The target is a gamma-glutamylcyclotransferase family protein from Desulfotomaculaceae.

Target sequence: MNAKGRGKGYELVFVYGTLLSGHRNNYYLKNSKFVSIGKVKGLALYDVTESYPGVVQEENSTVIGEVYEVNSTTLKLLDRLESNGYLYRREKFSVMIKGAAVVEAWTYLWLRPVTGAMVPLDKQPWRKVESRCS

Starting minibinder: MTRAERKAAAKLAAEDPDAFAEKYYGGITEAEEEAYYAENGGPEELDPEELRARIEILALVLGKDPKPGEPSSPEDRALVIRLRELVAKLRKLQ

Co-folded model of the target and the binder:
């Protein structure tokens, strides 16, 4: 009844790029709980550089990533890492996770013009451009 | 600006962000830096590969959309401050 496993100060974050499992920035989530693989409809994934992705709102597109439960300290670290409000901005999105459940999670949207290639769904979760070798 | 001028601006931003800030943003004041770090400061550990990747994305963003002849936005000025910070951190590791 009382879901006390979810204490004050915890937030959910959906990550889709360098913060994913197996990427070097996943280190910033080392004290955070992995919740599930997830999908967000209405977002498109782009390579904004060869080493860095971003998502923007785009109908009929989907982004695959991971959901983590983070504390307030970690959320502040991620905000700094992503230059929240300047380069990216976090906004809440509905994320479909395993078992067809839906959660609300923070997602970092790219704020600048998109100049790189779109990453199609069959090439997600994101990897660096060189590792996709197309 | 032409494509060539944007490429040169991005190159300058990555190589010499202080000169870049002076040329395209009239420099950055100490008060601006203090305000930025009051809001955005804190512990941060980035290895050289991540530093280079972040410098690249900031230089690209700032070099492709400098707005000479218009007032600088607070958001762009914040990114210039961030760029200077990252380049300084990378230089200390080399």
């Amino acid at each position: 009844m009382n879901a006390k496993g979810r204490g004050k100060g915890y937030e959910l974050v959906f990550v889709y790029g360098t913060l994913l499992s197996g990427h070097r920035n996943n280190y910033y989530l080392k004290n955070s709980k992995f919740v599930s693989i997830g999908k967000v409809k209405g977002l498109a994934l782009y390579d904004v550089t060869e080493s860095y992705p971003g998502v923007v709102q785009e109908e009929n597109s989907t982004v695959i990533g991971e959901v983590y439960e983070v504390n307030s300290t970690t959320l502040k670290l991620l905000d700094r890492l992503e230059s929240n409000g300047y380069l990216y901005r976090r906004e809440k999105f509905s994320v479909m996770i395993k078992g067809a459940a839906v959660v609300e999670a923070w997602t970092y949207l790219w704020l600048r013009p998109v100049t790189g290639a779109m990453v199609p769904l069959d090439k997600q979760p994101w990897r660096k451009v060189e590792s996709r070798c197309s | 600006m032409t494509r060539a001028e944007r490429k040169a601006a991005a190159k300058l931003a990555a190589e010499d962000p202080d000169a870049f800030a002076e040329k395209y943003y009239g420099g950055i004041t100490e008060a601006e830096e203090e305000a930025y770090y009051a809001e955005n400061g804190g512990p941060e550990e980035l290895d050289p590969e991540e530093l280079r990747a972040r410098i690249e994305i900031l230089a690209l963003v700032l070099g492709k959309d400098p707005k000479p002849g218009e007032p600088s936005s607070p958001e762009d000025r914040a990114l210039v401050i961030r760029l200077r910070e990252l380049v300084a951190k990378l230089r200390k590791l080399q």

Every structure and outcome here comes from computation, with no affinity measured in the lab.

## Step 1: Positions 45, 50 and 79

What does E45P/E50A/L79T do to the binder? Predicted affinity decreases sharply, and the variant cannot be placed reliably on the target. Originally, E45's backbone hydrogen-bonds to target Y28, E50 forms a salt bridge with target R24 and a hydrogen bond with N25, and L79 rests against target Y86 and L87. Alanine cannot supply those polar bonds, and threonine offers less hydrophobic surface, so several losses may add up.

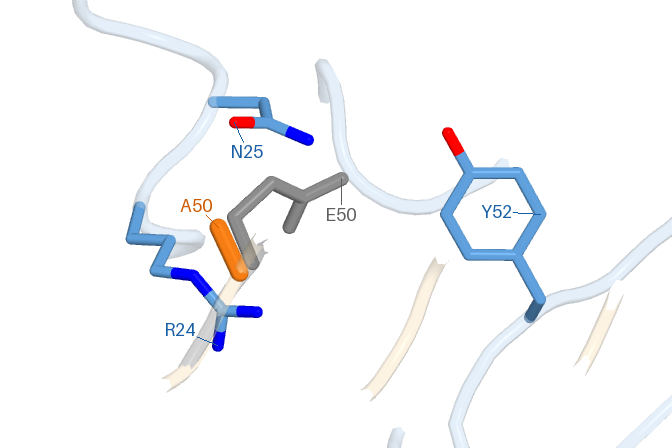
E50A, laid onto the earlier design's pose near target R24, N25 and Y52, with the old side chain gray, the new one orange and target residues blue. Here and below, any dashes link polar atoms that lie close in one sampled model; the description keeps to bonds found in a majority of the models.

## Step 2: Positions 46, 78 and 82

How does L46Q/A78N/R82Y compare with the start? It is a poorer predicted binder. N78 adds a hydrogen bond to target Y86, and Y82 removes a positive charge near target R80. But Q46 only grazes target Y28, where leucine sat snugly, and the neighboring backbone bond from E45 disappears. A looser loop may outweigh the gains.

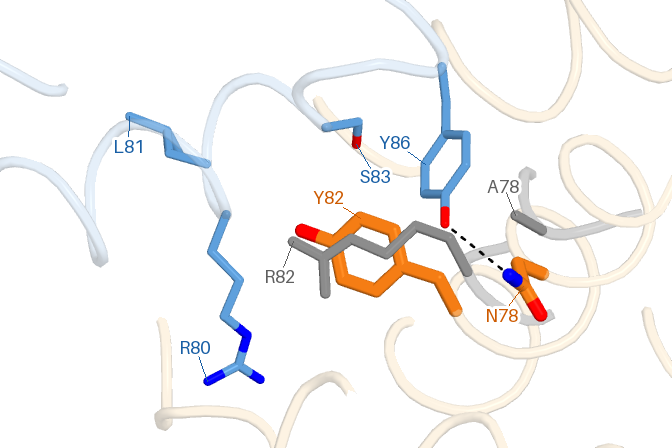
R82Y and A78N beside target R80, L81, S83 and Y86.

## Step 3: Positions 47, 50 and 58

What about D47P/E50F/L58A? It comes out far behind in the prediction, with no dependable binding mode. D47 had little contact to lose, but phenylalanine cannot reproduce E50's bonds to target R24 and N25, and alanine probably falls short of target L87, which L58 touched.

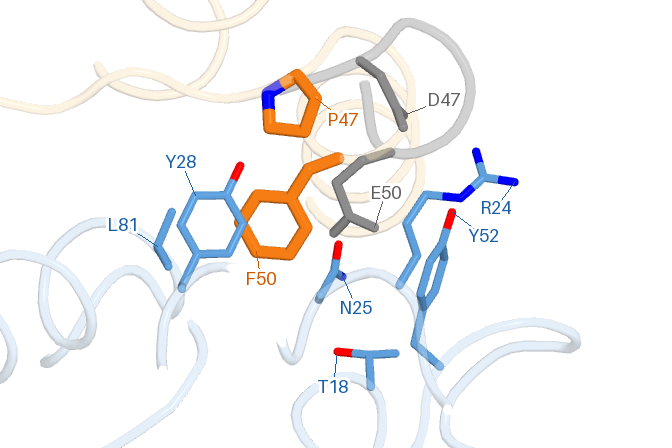
E50F and D47P near target R24, N25, Y28 and Y52.

## Step 4: Positions 42, 61 and 78

Where does G42D/V61L/A78T land? It is predicted to weaken binding greatly, leaving its placement uncertain. V61 nestles against target L87, W110 and R112, A78 lies against target Y86, and G42's backbone bonds to target R80. Every replacement adds bulk, so crowding is plausible, as is a loop that needs glycine's flexibility.

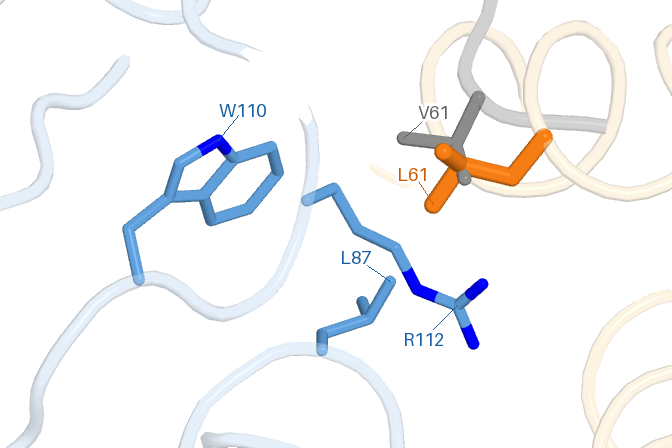
V61L among target L87, W110 and R112.

## Step 5: Position 40

Does N40F change anything? Predicted affinity stays about level. The ring, on binder helix 3, meets target D79, R80 and Y86 while the backbone bond to R80 survives. Binder I57 loses touch with target L87, however, which may offset the gain. The starting design stays.

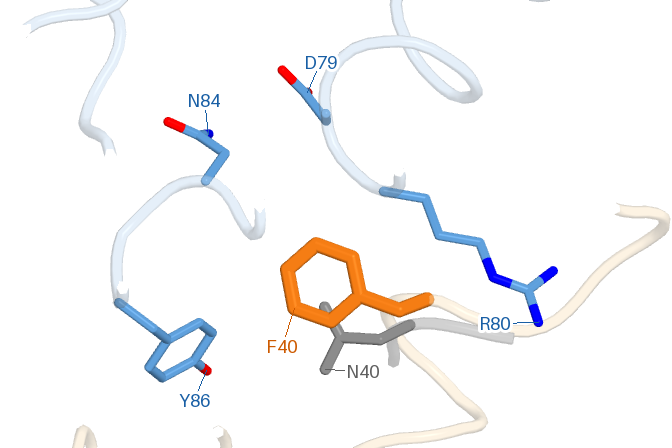
N40F near target D79, R80, N84 and Y86.

## Step 6: Positions 39, 54 and 79

How does E39D/R54A/L79N fare? It is expected to reduce affinity greatly, and no trustworthy complex emerges. R54, on binder helix 4, lies along target Y52 and L81 and hydrogen-bonds to both, a job alanine cannot do. Asparagine also makes position 79 polar where leucine met target Y86 and L87. E39 was only marginally involved.

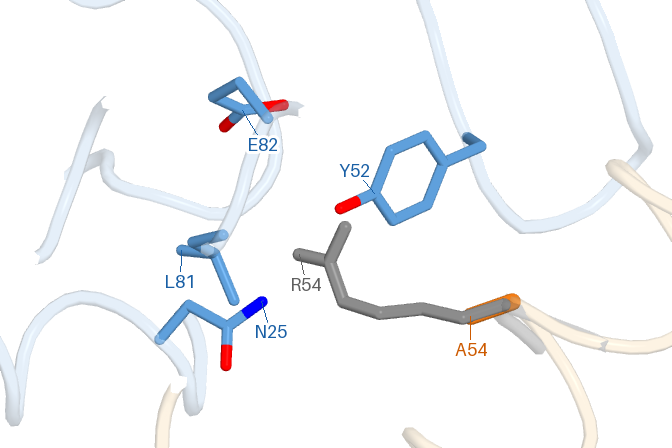
R54A, laid onto the earlier design's pose near target Y52, L81 and E82.

## Step 7: Positions 41, 54 and 57

And G41Q/R54I/I57V? This is a much poorer predicted binder, without a settled position on the target. Isoleucine lacks R54's reach and side-chain hydrogen bonding, while valine trims a residue that touched target T49, Y52, L87 and W110. G41 hardly meets the target, though replacing it could reshape the loop.

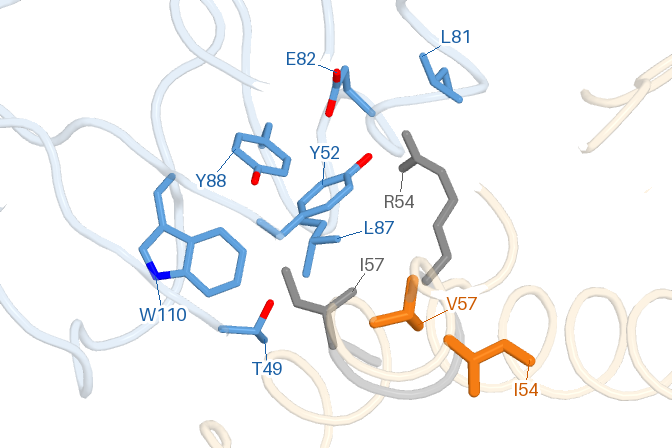
I57V and R54I, laid onto the earlier design's pose near target T49, Y52, L81, L87 and W110.

## Step 8: Positions 44, 61 and 85

What follows from E44V/V61I/E85R? Predicted affinity falls steeply, and the docking becomes unreliable. Both binder glutamates formed salt bridges with target R80, so neutralizing one and reversing the other probably turns attraction into repulsion. Isoleucine may also crowd the site V61 filled.

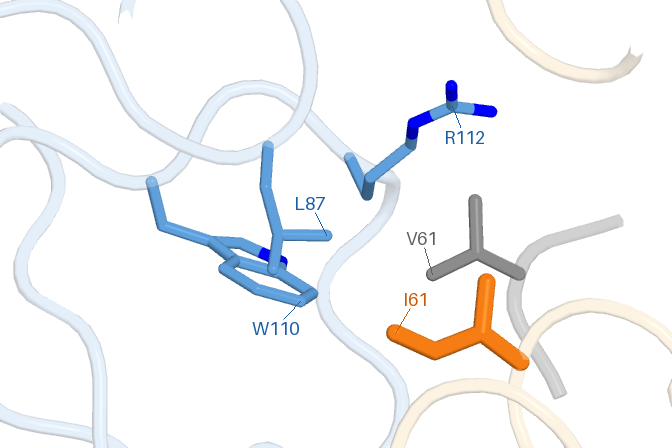
V61I among target L87, W110 and R112.

## Step 9: Positions 43, 85 and 89

What is the effect of P43F/E85Y/K89S? It is predicted to weaken binding. F43 leans on target R80 more than proline did, and S89 removes a nearby positive charge. Yet Y85 gives up its salt bridge to R80, and binder E44 loses its own, suggesting that ring contact is a poor trade for charge pairing here.

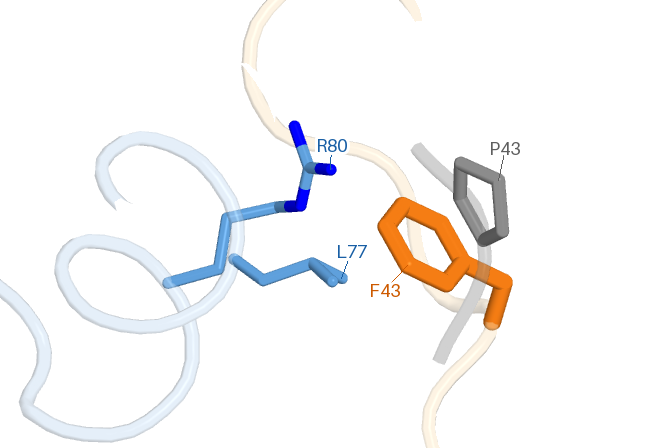
P43F beside target L77 and R80.

## Step 10: Position 60

What does L60E do on its own? It is expected to enhance affinity. Leucine only brushed target T49, whereas glutamate settles against it. A polar side chain may suit this threonine's surroundings, but the contacts don't fully explain the gain, since binder R54 loses its hydrogen bond to target Y52 and I57 leaves target W110. L60E is carried forward into the best design so far.

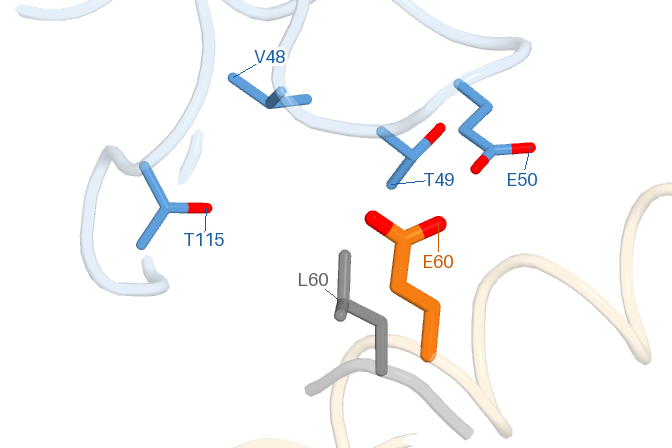
L60E near target V48, T49, E50 and T115.

## Step 11: Positions 39, 44 and 50

How does E39N/E44L/E50R compare with that design? It trails far behind in the prediction, with no credible placement. Leucine cannot keep E44's salt bridge to target R80, and arginine puts a positive charge where binder E50 paired with target R24. Both seem likelier causes than the change at E39, which only skimmed target Y86.

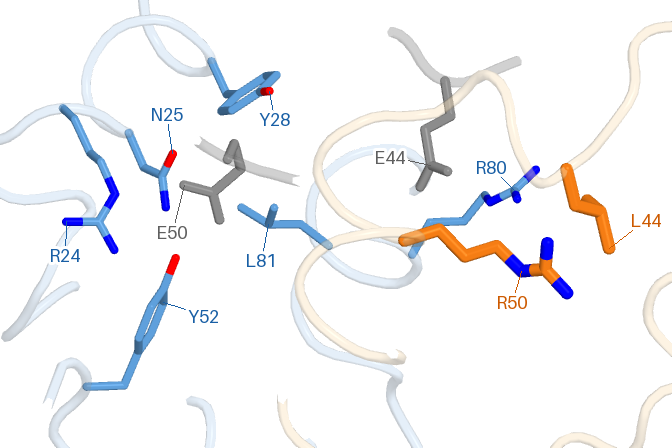
E50R and E44L, laid onto the earlier design's pose near target R24, N25, Y52 and R80.

## Step 12: Position 40

What happens to N40F with E60 in place? Predicted affinity decreases. In this background, N40 hydrogen-bonds to target Y86 and, through its backbone, to target R80. F40 still touches Y86 but makes neither bond, so the ring's value seems to depend on how this helix sits.

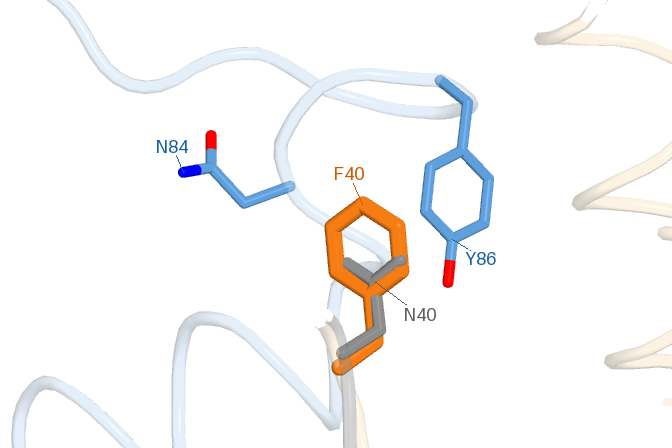
N40F beside target N84 and Y86.

## Step 13: Positions 43, 52 and 57

How does P43A/R52K/I57Q turn out? It is a much better predicted binder. Q57 keeps isoleucine's contacts with target T49 and Y52 and also reaches L87, while binder E60 gains a hydrogen bond to the backbone of target E50. Position 43 remains peripheral, and binder position 52 makes no lasting contact either way. Glutamine may suit this partly polar patch, though its effect isn't isolated. All three replacements join the best design so far.

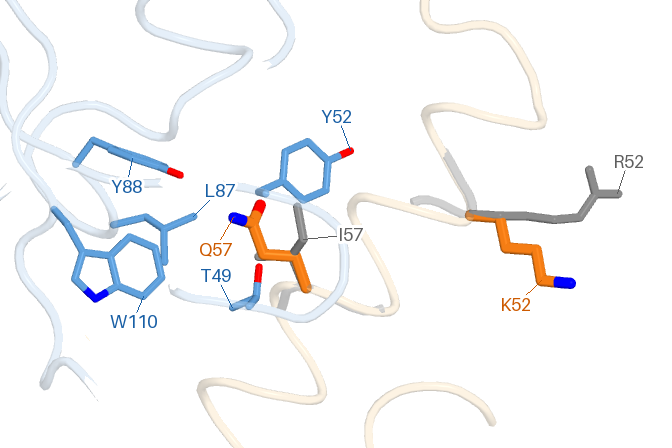
I57Q and R52K with target T49, Y52, L87, Y88 and W110.

## Step 14: Positions 45, 46 and 54

What comes of E45V/L46I/R54L? It is expected to reduce affinity drastically, and the complex is poorly defined. R54 now has a salt bridge to target E82 as well as a hydrogen bond to target Y52, and leucine's side chain can provide neither. Branching close to the backbone at 45 and 46 may also disturb the loop's hold on target Y28.

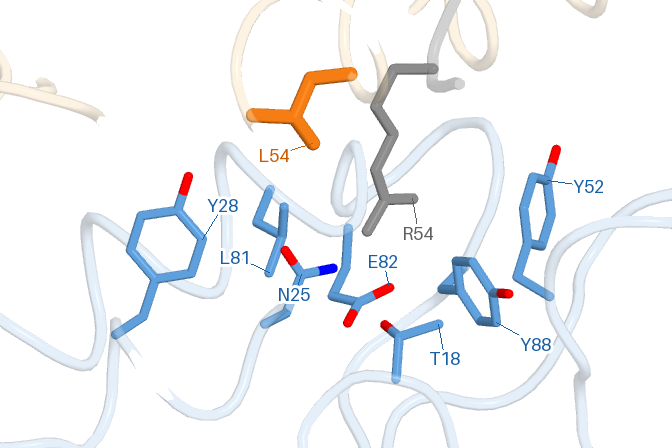
R54L near target Y52, L81, E82 and Y88.

## Step 15: Positions 40, 51 and 65

What about N40F/L51I/D65S? Together they are predicted to strengthen binding. F40 trades asparagine's hydrogen bond with target Y86 for a fit against R80, S83 and Y86, plus a backbone bond to R80. S65 hydrogen-bonds to target R112, where aspartate made no stable contact, and position 51 stays off the interface. Since N40F alone brought no predicted gain in earlier backgrounds, its share is unclear. The trio is kept.

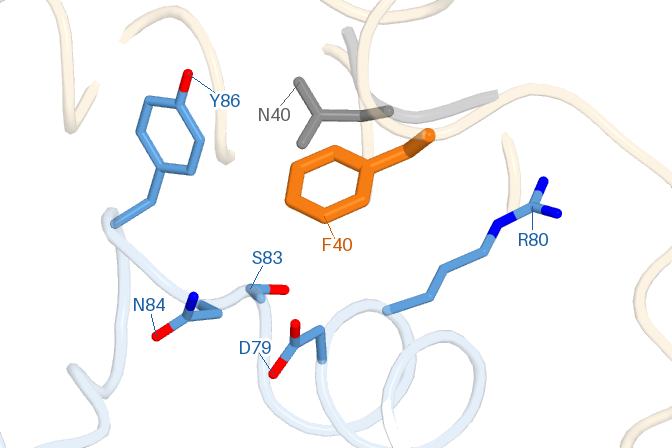
N40F near target D79, R80, S83, N84 and Y86.

## Step 16: Positions 44, 54 and 57

Where does E44P/R54M/Q57N stand? It comes out behind in the prediction. N57 preserves glutamine's hydrogen bond to target T49. P44 touches target L77, R80 and L81 but forfeits the salt bridge to R80, and binder F40 slips off that arginine. M54 only grazes target Y52 and L81, with no bridge to E82. The lost charge pairs are a likely cause.

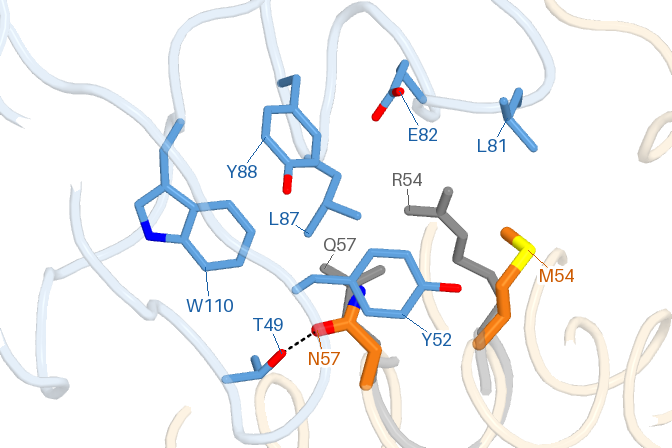
Q57N and R54M near target T49, Y52, L81 and E82.

## Step 17: Position 43

Does A43H matter? Predicted affinity is essentially unchanged. Like alanine, histidine stays at the fringe of target R80, and it only skims L77. Binder S65 loses its bond to target R112 without apparent cost. Alanine stays.

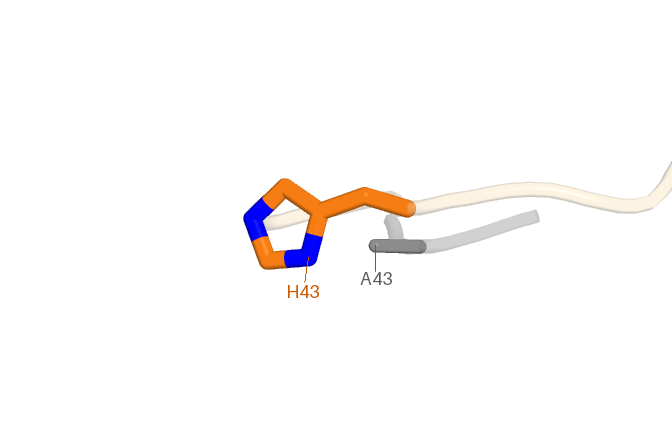
A43H, with no target residue close enough to be drawn.

## Step 18: Position 53

And A53L? The prediction is about even. Both side chains rest against target Y52, and the larger one finds no new partner, so the replacement is not kept.

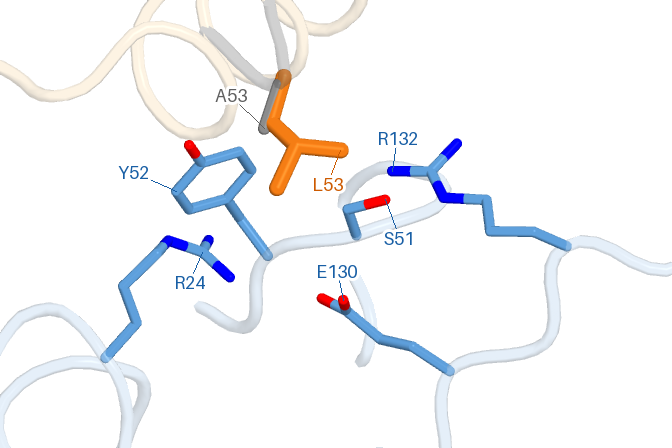
A53L near target R24, S51 and Y52.

## What this target wants

The best design overall comes from step 15. It carries N40F/P43A/L51I/R52K/I57Q/L60E/D65S and is a far better predicted binder than the start, with a confidently modelled interface.

Final sequence: MTRAERKAAAKLAAEDPDAFAEKYYGGITEAEEEAYYAEFGGAEELDPEEIKARIEQLAEVLGKSPKPGEPSSPEDRALVIRLRELVAKLRKLQ

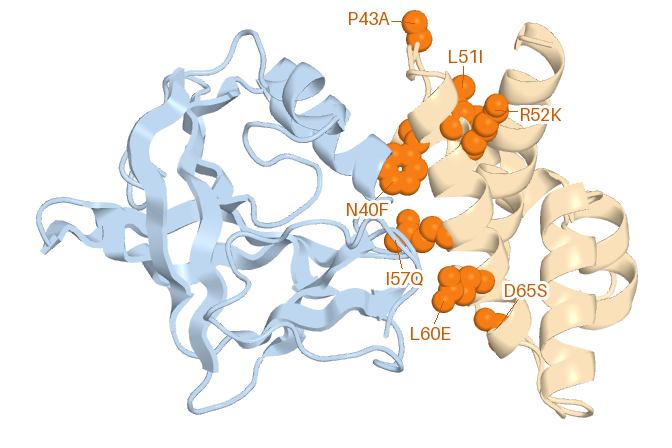
The final complex, with the target pale blue, the binder pale orange and side chains that differ from the start as orange spheres.

The predictions favor matching the target's charges: binder E50 for target R24, E44 and E85 for R80, D76 for R112, and R54 for E82. They also favor hydrophobic contact from binder L46 to target Y28, from L58 and V61 to target L87, and from L79 to target Y86 and L87. Near target T49, polar side chains at binder 57 and 60, glutamine and glutamate, do well. Binder 43 and 53 have some latitude, while phenylalanine at 40 depends on its background.

The changes to avoid are removing or reversing the charges at binder 44, 50, 54 and 85, enlarging V61, and making L46 or L79 polar. These were only tried alongside other replacements, so each warning is an inference from the combined predictions.